The target is the protein with UniProt accession Q9YDZ1.

Target sequence: MVQGLPGEFEDYLYRVIASLYRYAERLVVVDYPSSPTRRSIDLIVSLPGSRVVLIKAIYDASLISKKEVEELSAVANSLGVSAVIIAERMGREDLLTGVVYDRYGVNMVNLETFENFVSGREEVYVTRYKDIYTVSISSEKLREKRLEKGLSLGHLAYMLKTSRKSIYEYERGVMSPSVEKAEKLVDILGEEILEPIDILTSPRKPVSKRDFDKPEEALVGEKLLELGFKVSHAKRTVVDLVAGRSGEEGVGSRIMIVVKRSREGRERMMSRIMKGVKMGSILSSSLYAVVNREEKSLIKDIDYTKTIVKDVREFINDVSRGRVEENEE

Starting minibinder sequence: SPEELREAIERLYEAIRIVLEAWELEEQGRLEEAMEKYREAVRILEEVLKELEKVLPRIDSEEERKAVERVIEFLREAIELYLEFVEELEKQLGE

Predicted complex (target, then binder):
Amino acid sequence: MVQGLPGEFEDYLYRVIASLYRYAERLVVVDYPSSPTRRSIDLIVSLPGSRVVLIKAIYDASLISKKEVEELSAVANSLGVSAVIIAERMGREDLLTGVVYDRYGVNMVNLETFENFVSGREEVYVTRYKDIYTVSISSEKLREKRLEKGLSLGHLAYMLKTSRKSIYEYERGVMSPSVEKAEKLVDILGEEILEPIDILTSPRKPVSKRDFDKPEEALVGEKLLELGFKVSHAKRTVVDLVAGRSGEEGVGSRIMIVVKRSREGRERMMSRIMKGVKMGSILSSSLYAVVNREEKSLIKDIDYTKTIVKDVREFINDVSRGRVEENEE
Amino acid sequence: SPEELREAIERLYEAIRIVLEAWELEEQGRLEEAMEKYREAVRILEEVLKELEKVLPRIDSEEERKAVERVIEFLREAIELYLEFVEELEKQLGE
Repeated sequence: MVQGLPGEFEDYLYRVIASLYRYAERLVVVDYPSSPTRRSIDLIVSLPGSRVVLIKAIYDASLISKKEVEELSAVANSLGVSAVIIAERMGREDLLTGVVYDRYGVNMVNLETFENFVSGREEVYVTRYKDIYTVSISSEKLREKRLEKGLSLGHLAYMLKTSRKSIYEYERGVMSPSVEKAEKLVDILGEEILEPIDILTSPRKPVSKRDFDKPEEALVGEKLLELGFKVSHAKRTVVDLVAGRSGEEGVGSRIMIVVKRSREGRERMMSRIMKGVKMGSILSSSLYAVVNREEKSLIKDIDYTKTIVKDVREFINDVSRGRVEENEE
Repeated sequence: SPEELREAIERLYEAIRIVLEAWELEEQGRLEEAMEKYREAVRILEEVLKELEKVLPRIDSEEERKAVERVIEFLREAIELYLEFVEELEKQLGE
């Protein structure tokens, strides 16, 4: 029984899960912390083409603060994966199908838009930021099609009831047309000028999260940074640290770490470890539990083939010697 | 006081890097040098802690006061942790 999840939040999350189950190769539910407005990640999905996506799923996106979205963004950036927010509205405004919204540098879409995109049923062309809706246009194809039709910048501007400068800026990629103007452009030049948006891109403004809560985390995090990892501290998900480093073919290694939190009991820590193992499996990452030597007895029931238990000294020695990257010992 | 907090955080991370240096020395079997580095890190943290404790009563902003209090708590925990490393080395050296 899921304690602390309001019925409205639980219903929407289950709708998203049921929908995405049909398209995902793998899906992991991240249900920690128990409050949906306090956790940064609700789902991790693996889509065809080896695309791993971290998902925040909430009916009303106004209930998620900047802190949760920044953590989602930072974790995705450190692990070299995509992030998206799936929501039906933002405060009093419903999210429109076929529109990509921005929430602190992370793409936000409604469920129907996401389904249409991942199924290949429909492409997405429209972005909203604040009060402005714009359409994604290929600058190259816009210029090409205008020239094929024998139209000058001034003639096209006249037809759109806009300025020569606006047309010039569209062709340079400096500005995107409004929906109204884009409809006119398509009527004149054809749909080929439209450029689909890939909603599963990396976060645009990732924030490095080096605000560690504990000295053990700071030591581990700083050592991983010295070794060339991107590192993020997480406070609103099952793990405390995530780290990633690119290899020659894109993904070199991923590390996820649970550290015992202040006043955390054995059962809560074990719960986070077990949930972190599931998160690690879809990310092809082992989970480390970093505890002091006295605390090792607290977690004696774990499956050591899936979780690597170390104290801070042992962990730093392992990463310094490259043992984490081999992940075979 | 935001400048003072930023400077304190910079010194805190300097001490962490010194601890990592001590770790390297310890791995090389240079235990006395490692112990001196751990002690150096602790001295830095104690200095920063004293500085922040002097500043804390003069802070009017509740938000700034809470931020400084969080760093003070971190410093105390770090000092305790690094002193444990020193104690371990002292046992190993027979001192």

All structures here are computed, and every outcome reflects a prediction about the interface rather than a measured affinity.

Round 1. Once L12I+E88M is introduced, the predicted interaction with the target strengthens greatly. On binder helix 3, E88 forms salt bridges with target R293 and R313, whereas M88 lies against R313 alone. Position 12, on helix 1, has no stable contact before or after. Binder F74 gains target A218, while binder W23 and Y82 lose target V312 and L219, respectively. These shifts do not readily explain so large a gain. This design becomes the template, the running best on which new mutations are made.

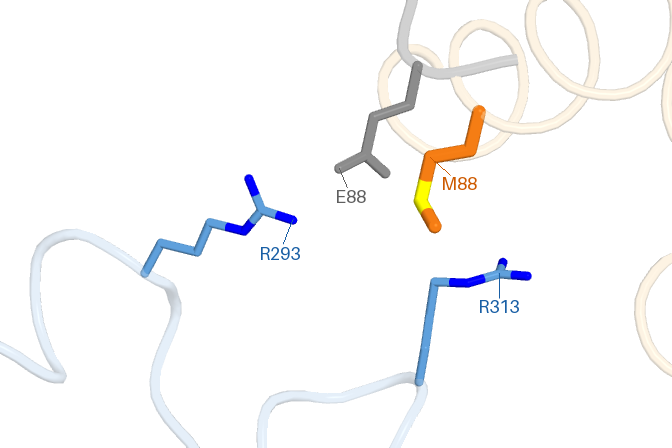
E88M beside target R293 and R313, with the old side chain in gray, the new one in orange and target residues in blue. The close-ups each come from a single predicted structure, whose polar contacts are dashed; the text follows the consensus of the predictions, so the two can differ.

Round 2. E26W+E73Y+E77Y+F85D appears highly detrimental to predicted binding. In the template, binder E26 and E77 pair with target R313 and K214, E73 grazes target S262, and F85 rests on target L219, V312 and R313. The mutant cannot be placed reliably. Removing two salt bridges and putting a charge against a nonpolar patch are plausible causes, though their effects cannot be separated. The template stays.

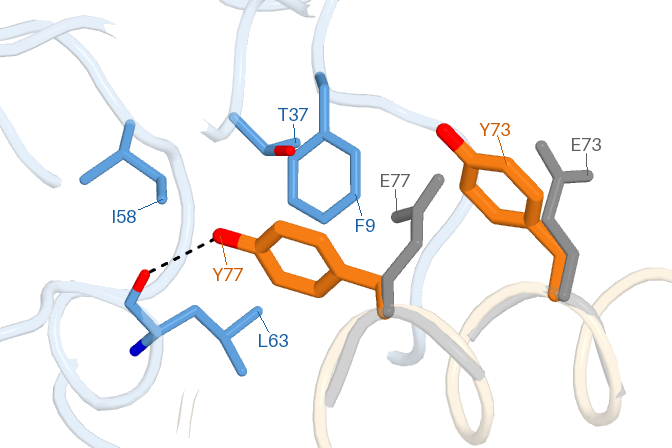
E77Y and E73Y, with the old binder laid onto the new pose and target F9, T37, I58 and L63 drawn.

Round 3. With A67W+M88E, the modelled association seems to deteriorate sharply. Binder A67 has no stable contact, and the much larger tryptophan only brushes target D211. The restored E88 skims target R313 without recovering its salt bridges. Along the same helix, F74 loses target D213 and L81 loses target P215, suggesting that helix 3 sits less well. Neither mutation is kept.

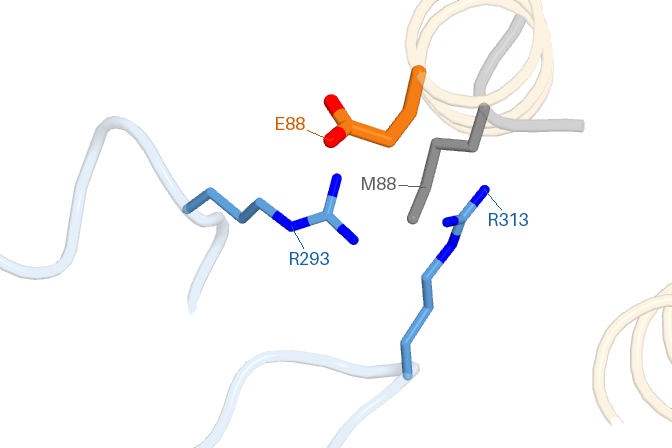
M88E with target R293 and R313.

Round 4. Once W23F+Y38W+F74Y+M88E is introduced, the predicted interaction strengthens slightly. Binder F23 keeps the contacts with target R313 and I316, so a smaller ring seems sufficient. On helix 2, W38 gives up a faint contact with target R313. Binder Y74 retains target F212, K214, P215 and A218 but loses D213. This time E88 bridges to both target R293 and R313, which casts suspicion on A67W in round 3 without isolating it. All four mutations enter the template.

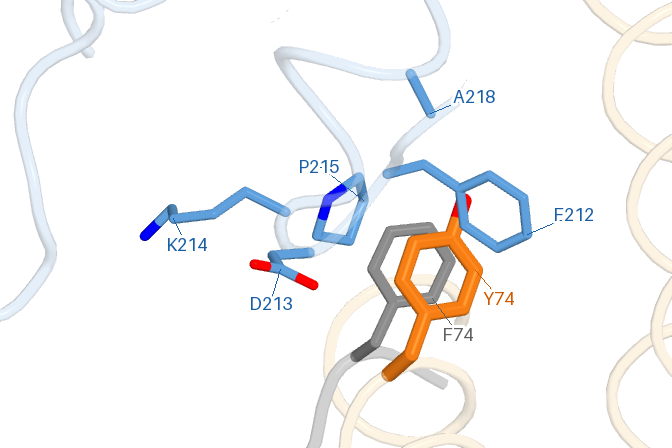
F74Y with target F212, D213, K214, P215 and A218.

Round 5. E21R+W38Y appears inconsequential for predicted binding. Binder position 21 finds no lasting partner with either charge, and Y38 only grazes target R313. Elsewhere, gains such as a salt bridge from binder R17 to target E222 may offset losses such as the contact of binder Y74 with target F212. The template is unchanged.

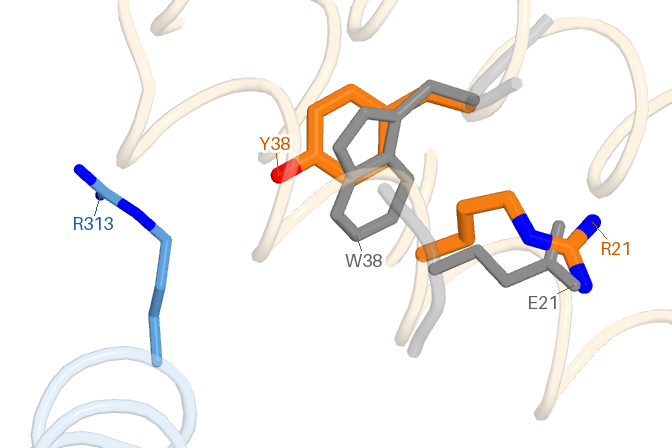
W38Y and E21R, with target R313.

Round 6. With E10R+Y74F, the modelled association seems to hold. Binder position 10 makes no stable contact either way. Phenylalanine at 74 covers target F212, K214, P215 and A218 just as tyrosine does, suggesting that the ring matters more than its hydroxyl. Neither mutation is carried forward.

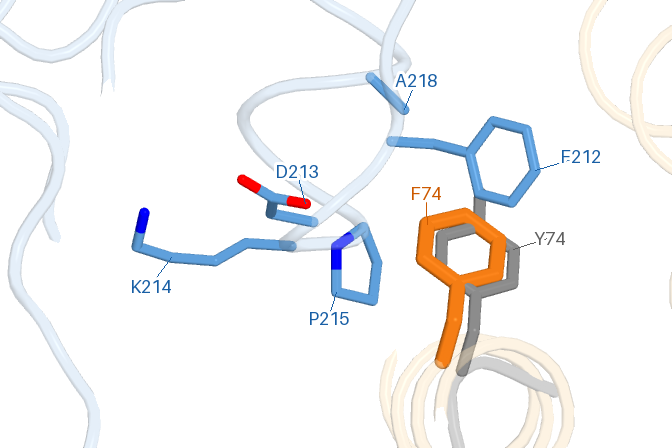
Y74F with target F212, D213, K214, P215 and A218.

Round 7. Once Y74I is introduced, the predicted interaction weakens. Isoleucine keeps target F212 but loses K214, P215 and A218. A short, branched side chain probably cannot span this junction of loop and helix as a flat ring does. New hydrogen bonds from binder Y13 and R70 to the target backbone, at R210 and F212, do not make up the difference. The template keeps Y74.

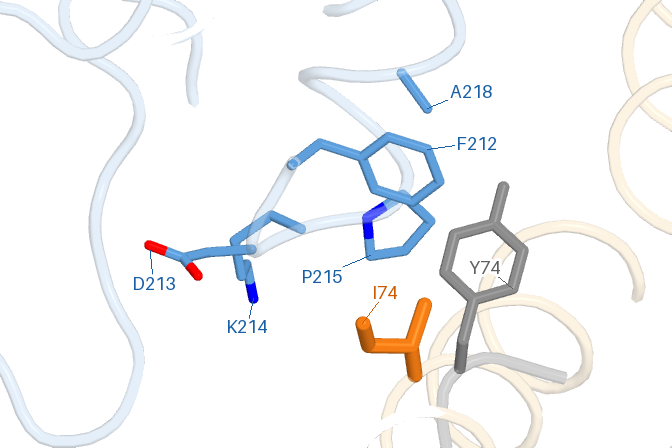
Y74I with target F212, D213, K214, P215 and A218.

Round 8. W38Y alone appears to matter little for predicted binding. Tyrosine just reaches target R313, whereas tryptophan has no stable contact, so this binder position looks peripheral. Binder F23 trades target R313 for L219 and V312, and binder F85 loses target V312 and R313, with no clear net effect. The template stays.

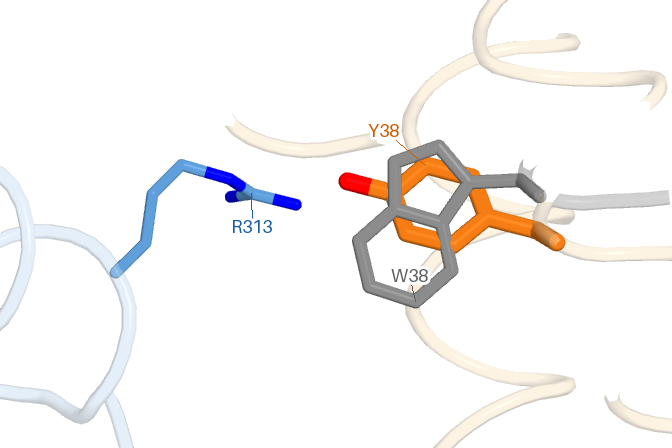
W38Y with target R313.

Round 9. With L25R+Y74F, the computed association seems about the same. Neither leucine nor arginine at binder position 25 engages the target, and F74 again reproduces the contacts of tyrosine, consistent with a dispensable hydroxyl. Both mutations are dropped.

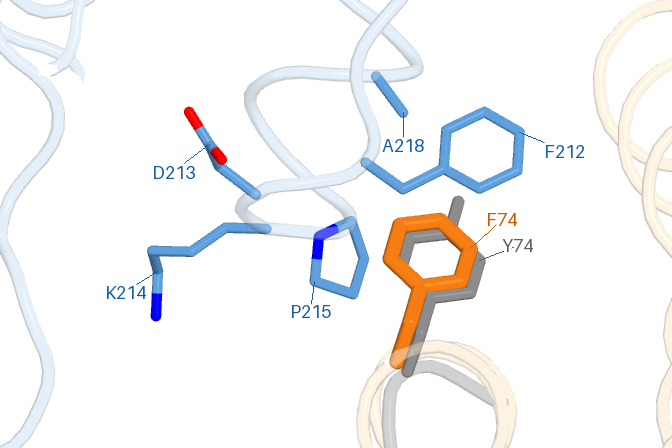
Y74F beside target F212, D213, K214, P215 and A218.

Round 10. Once R6E+W38Y+A67Y is introduced, the predicted interaction strengthens a little. Binder Y67 forms a hydrogen bond to the backbone of target R210, in a loop that alanine does not reach. Position 6 remains without a stable partner, and Y38 brushes target R313. Binder L20 and F85 also regain target L219, and L20 adds target I316. The hydrogen bond is a plausible contributor, though it is not tested alone. All three mutations join the template.

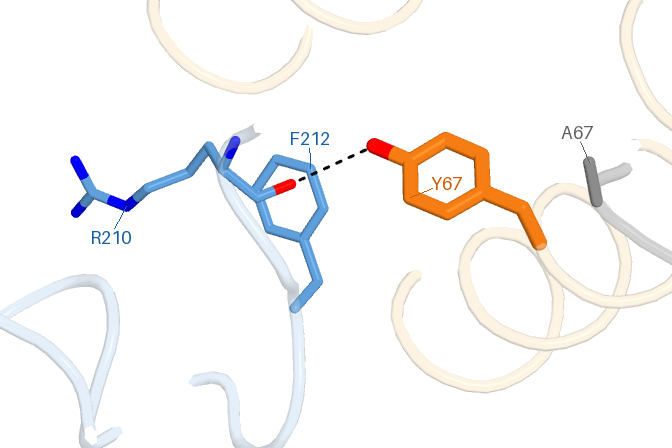
A67Y with target R210 and F212.

Round 11. E6R+R17Q+Y74F appears mildly detrimental to predicted binding. Binder R17 forms a salt bridge with target E222, whereas neutral glutamine only skims E222 and E226. Contacts at binder positions 6 and 74 are unchanged, but Y67 loses its hydrogen bond. These polar losses may outweigh the salt bridges that binder E77 and E88 gain with target K214 and R293. The template stands.

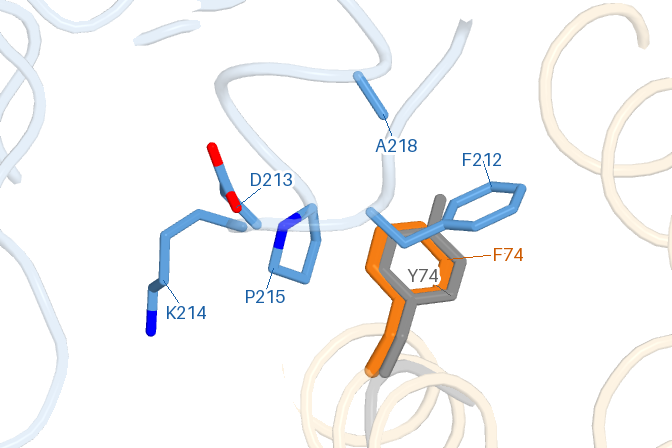
Y74F shown with target F212, D213, K214, P215 and A218.

Round 12. With L20E+E26Q+E77I, the modelled association seems to deteriorate. In the template, binder L20 nestles among target L219, E222, K223 and I316, E26 pairs with target R313, and E77 lies on target P215. The mutant adopts a different pose, with E20 grazing target Y21 and V29, I77 against target R15, and Q26 unengaged. A charge in a partly nonpolar site and a lost salt bridge may together disfavor the original placement. The mutations are discarded.

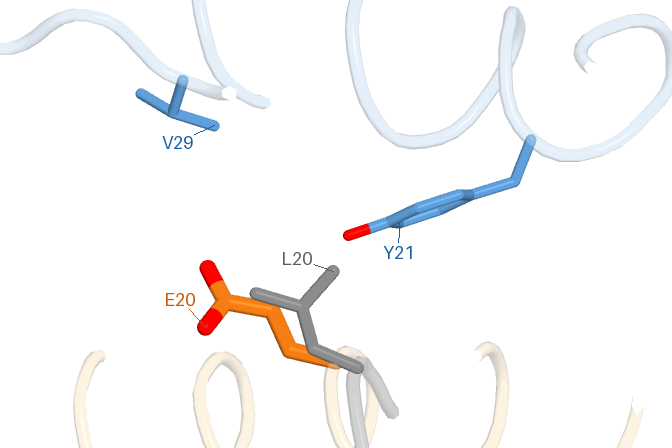
L20E, with the old binder laid onto the new pose and target Y21 and V29 drawn.

Round 13. Once L20I+E21R+L25R+K66E+L93R is introduced, the predicted interaction strengthens slightly. Binder I20 keeps target E222 and K223 but gives up L219 and I316. Position 21, previously unengaged, now forms a salt bridge with target E226, although it also sits near the like charge of target K223. Binder positions 25, 66 and 93 have no stable contacts before or after. The new bridge may help, but E21R forms none in round 5, so credit is uncertain. All five mutations enter the template.

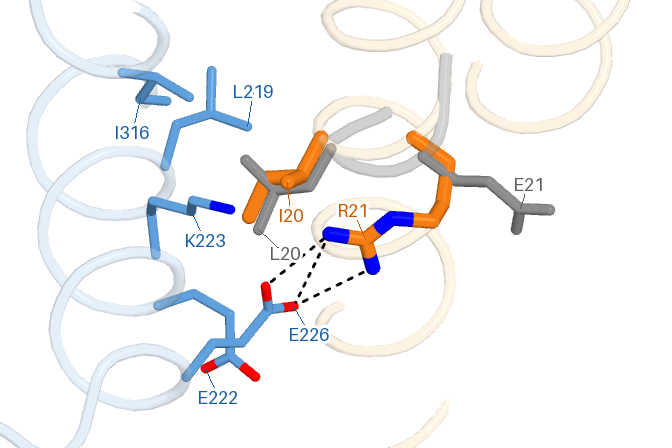
L20I and E21R with target L219, E222, K223, E226 and I316.

Round 14. I9Y appears neutral for predicted binding. Both side chains lie against target R210 and F212, so the ring finds no additional partner. Binder E6 and E10 gain salt bridges to target R210, and binder E27 loses its packing against target N317, with little net effect. The template keeps I9.

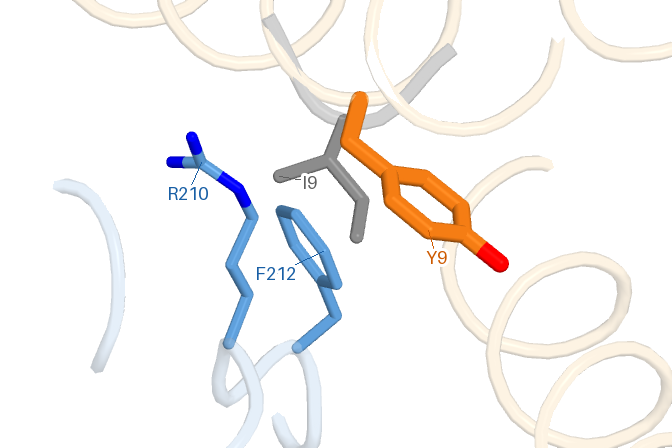
I9Y with target R210 and F212.

The best design is the template from round 13, which has a confidently modelled interface and is predicted to bind far better than the start. It carries R6E+L12I+L20I+E21R+W23F+L25R+K66E+A67Y+F74Y+L93R.

Final sequence: SPEELEEAIERIYEAIRIVIRAFEREEQGRLEEAMEKYREAVRILEEVLKELEKVLPRIDSEEEREYVERVIEYLREAIELYLEFVEELEKQRGE

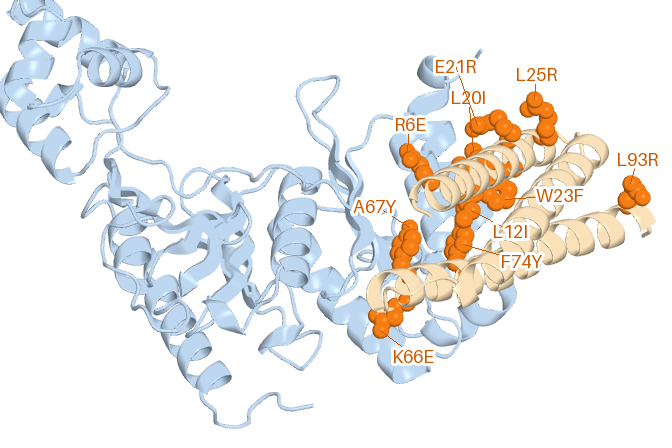
The final complex, with the target in pale blue, the binder in pale orange and side chains that differ from the start as orange spheres.

The predictions favor a binder that presents helices 1 and 3 to this target. The clearest preference is for an aromatic ring at binder position 74, tyrosine or phenylalanine, across target F212, K214, P215 and A218. In the best model, binder I9, I12 and Y13 cover target F212, with tyrosine also accepted at 9, and binder Y67 bonds to the backbone of that loop. Nonpolar binder residues 16, 19 and 20 follow the target helix from A218 to K223, residues 78 and 81 meet target P215, and rings at 23 and 85 flank target R313.

Around this core, the models favor complementary charges: binder R17 and R21 facing target E222 and E226, and binder E24, E26 and E27 facing target K223, R313 and R321. Both glutamate and methionine at binder position 88 occur in improved designs. The predictions argue against isoleucine at 74. Less certainly, because these mutations come in groups, they also disfavor acids at 20 or 85, tryptophan at 67, and removal of the charges at 17, 26 or 77.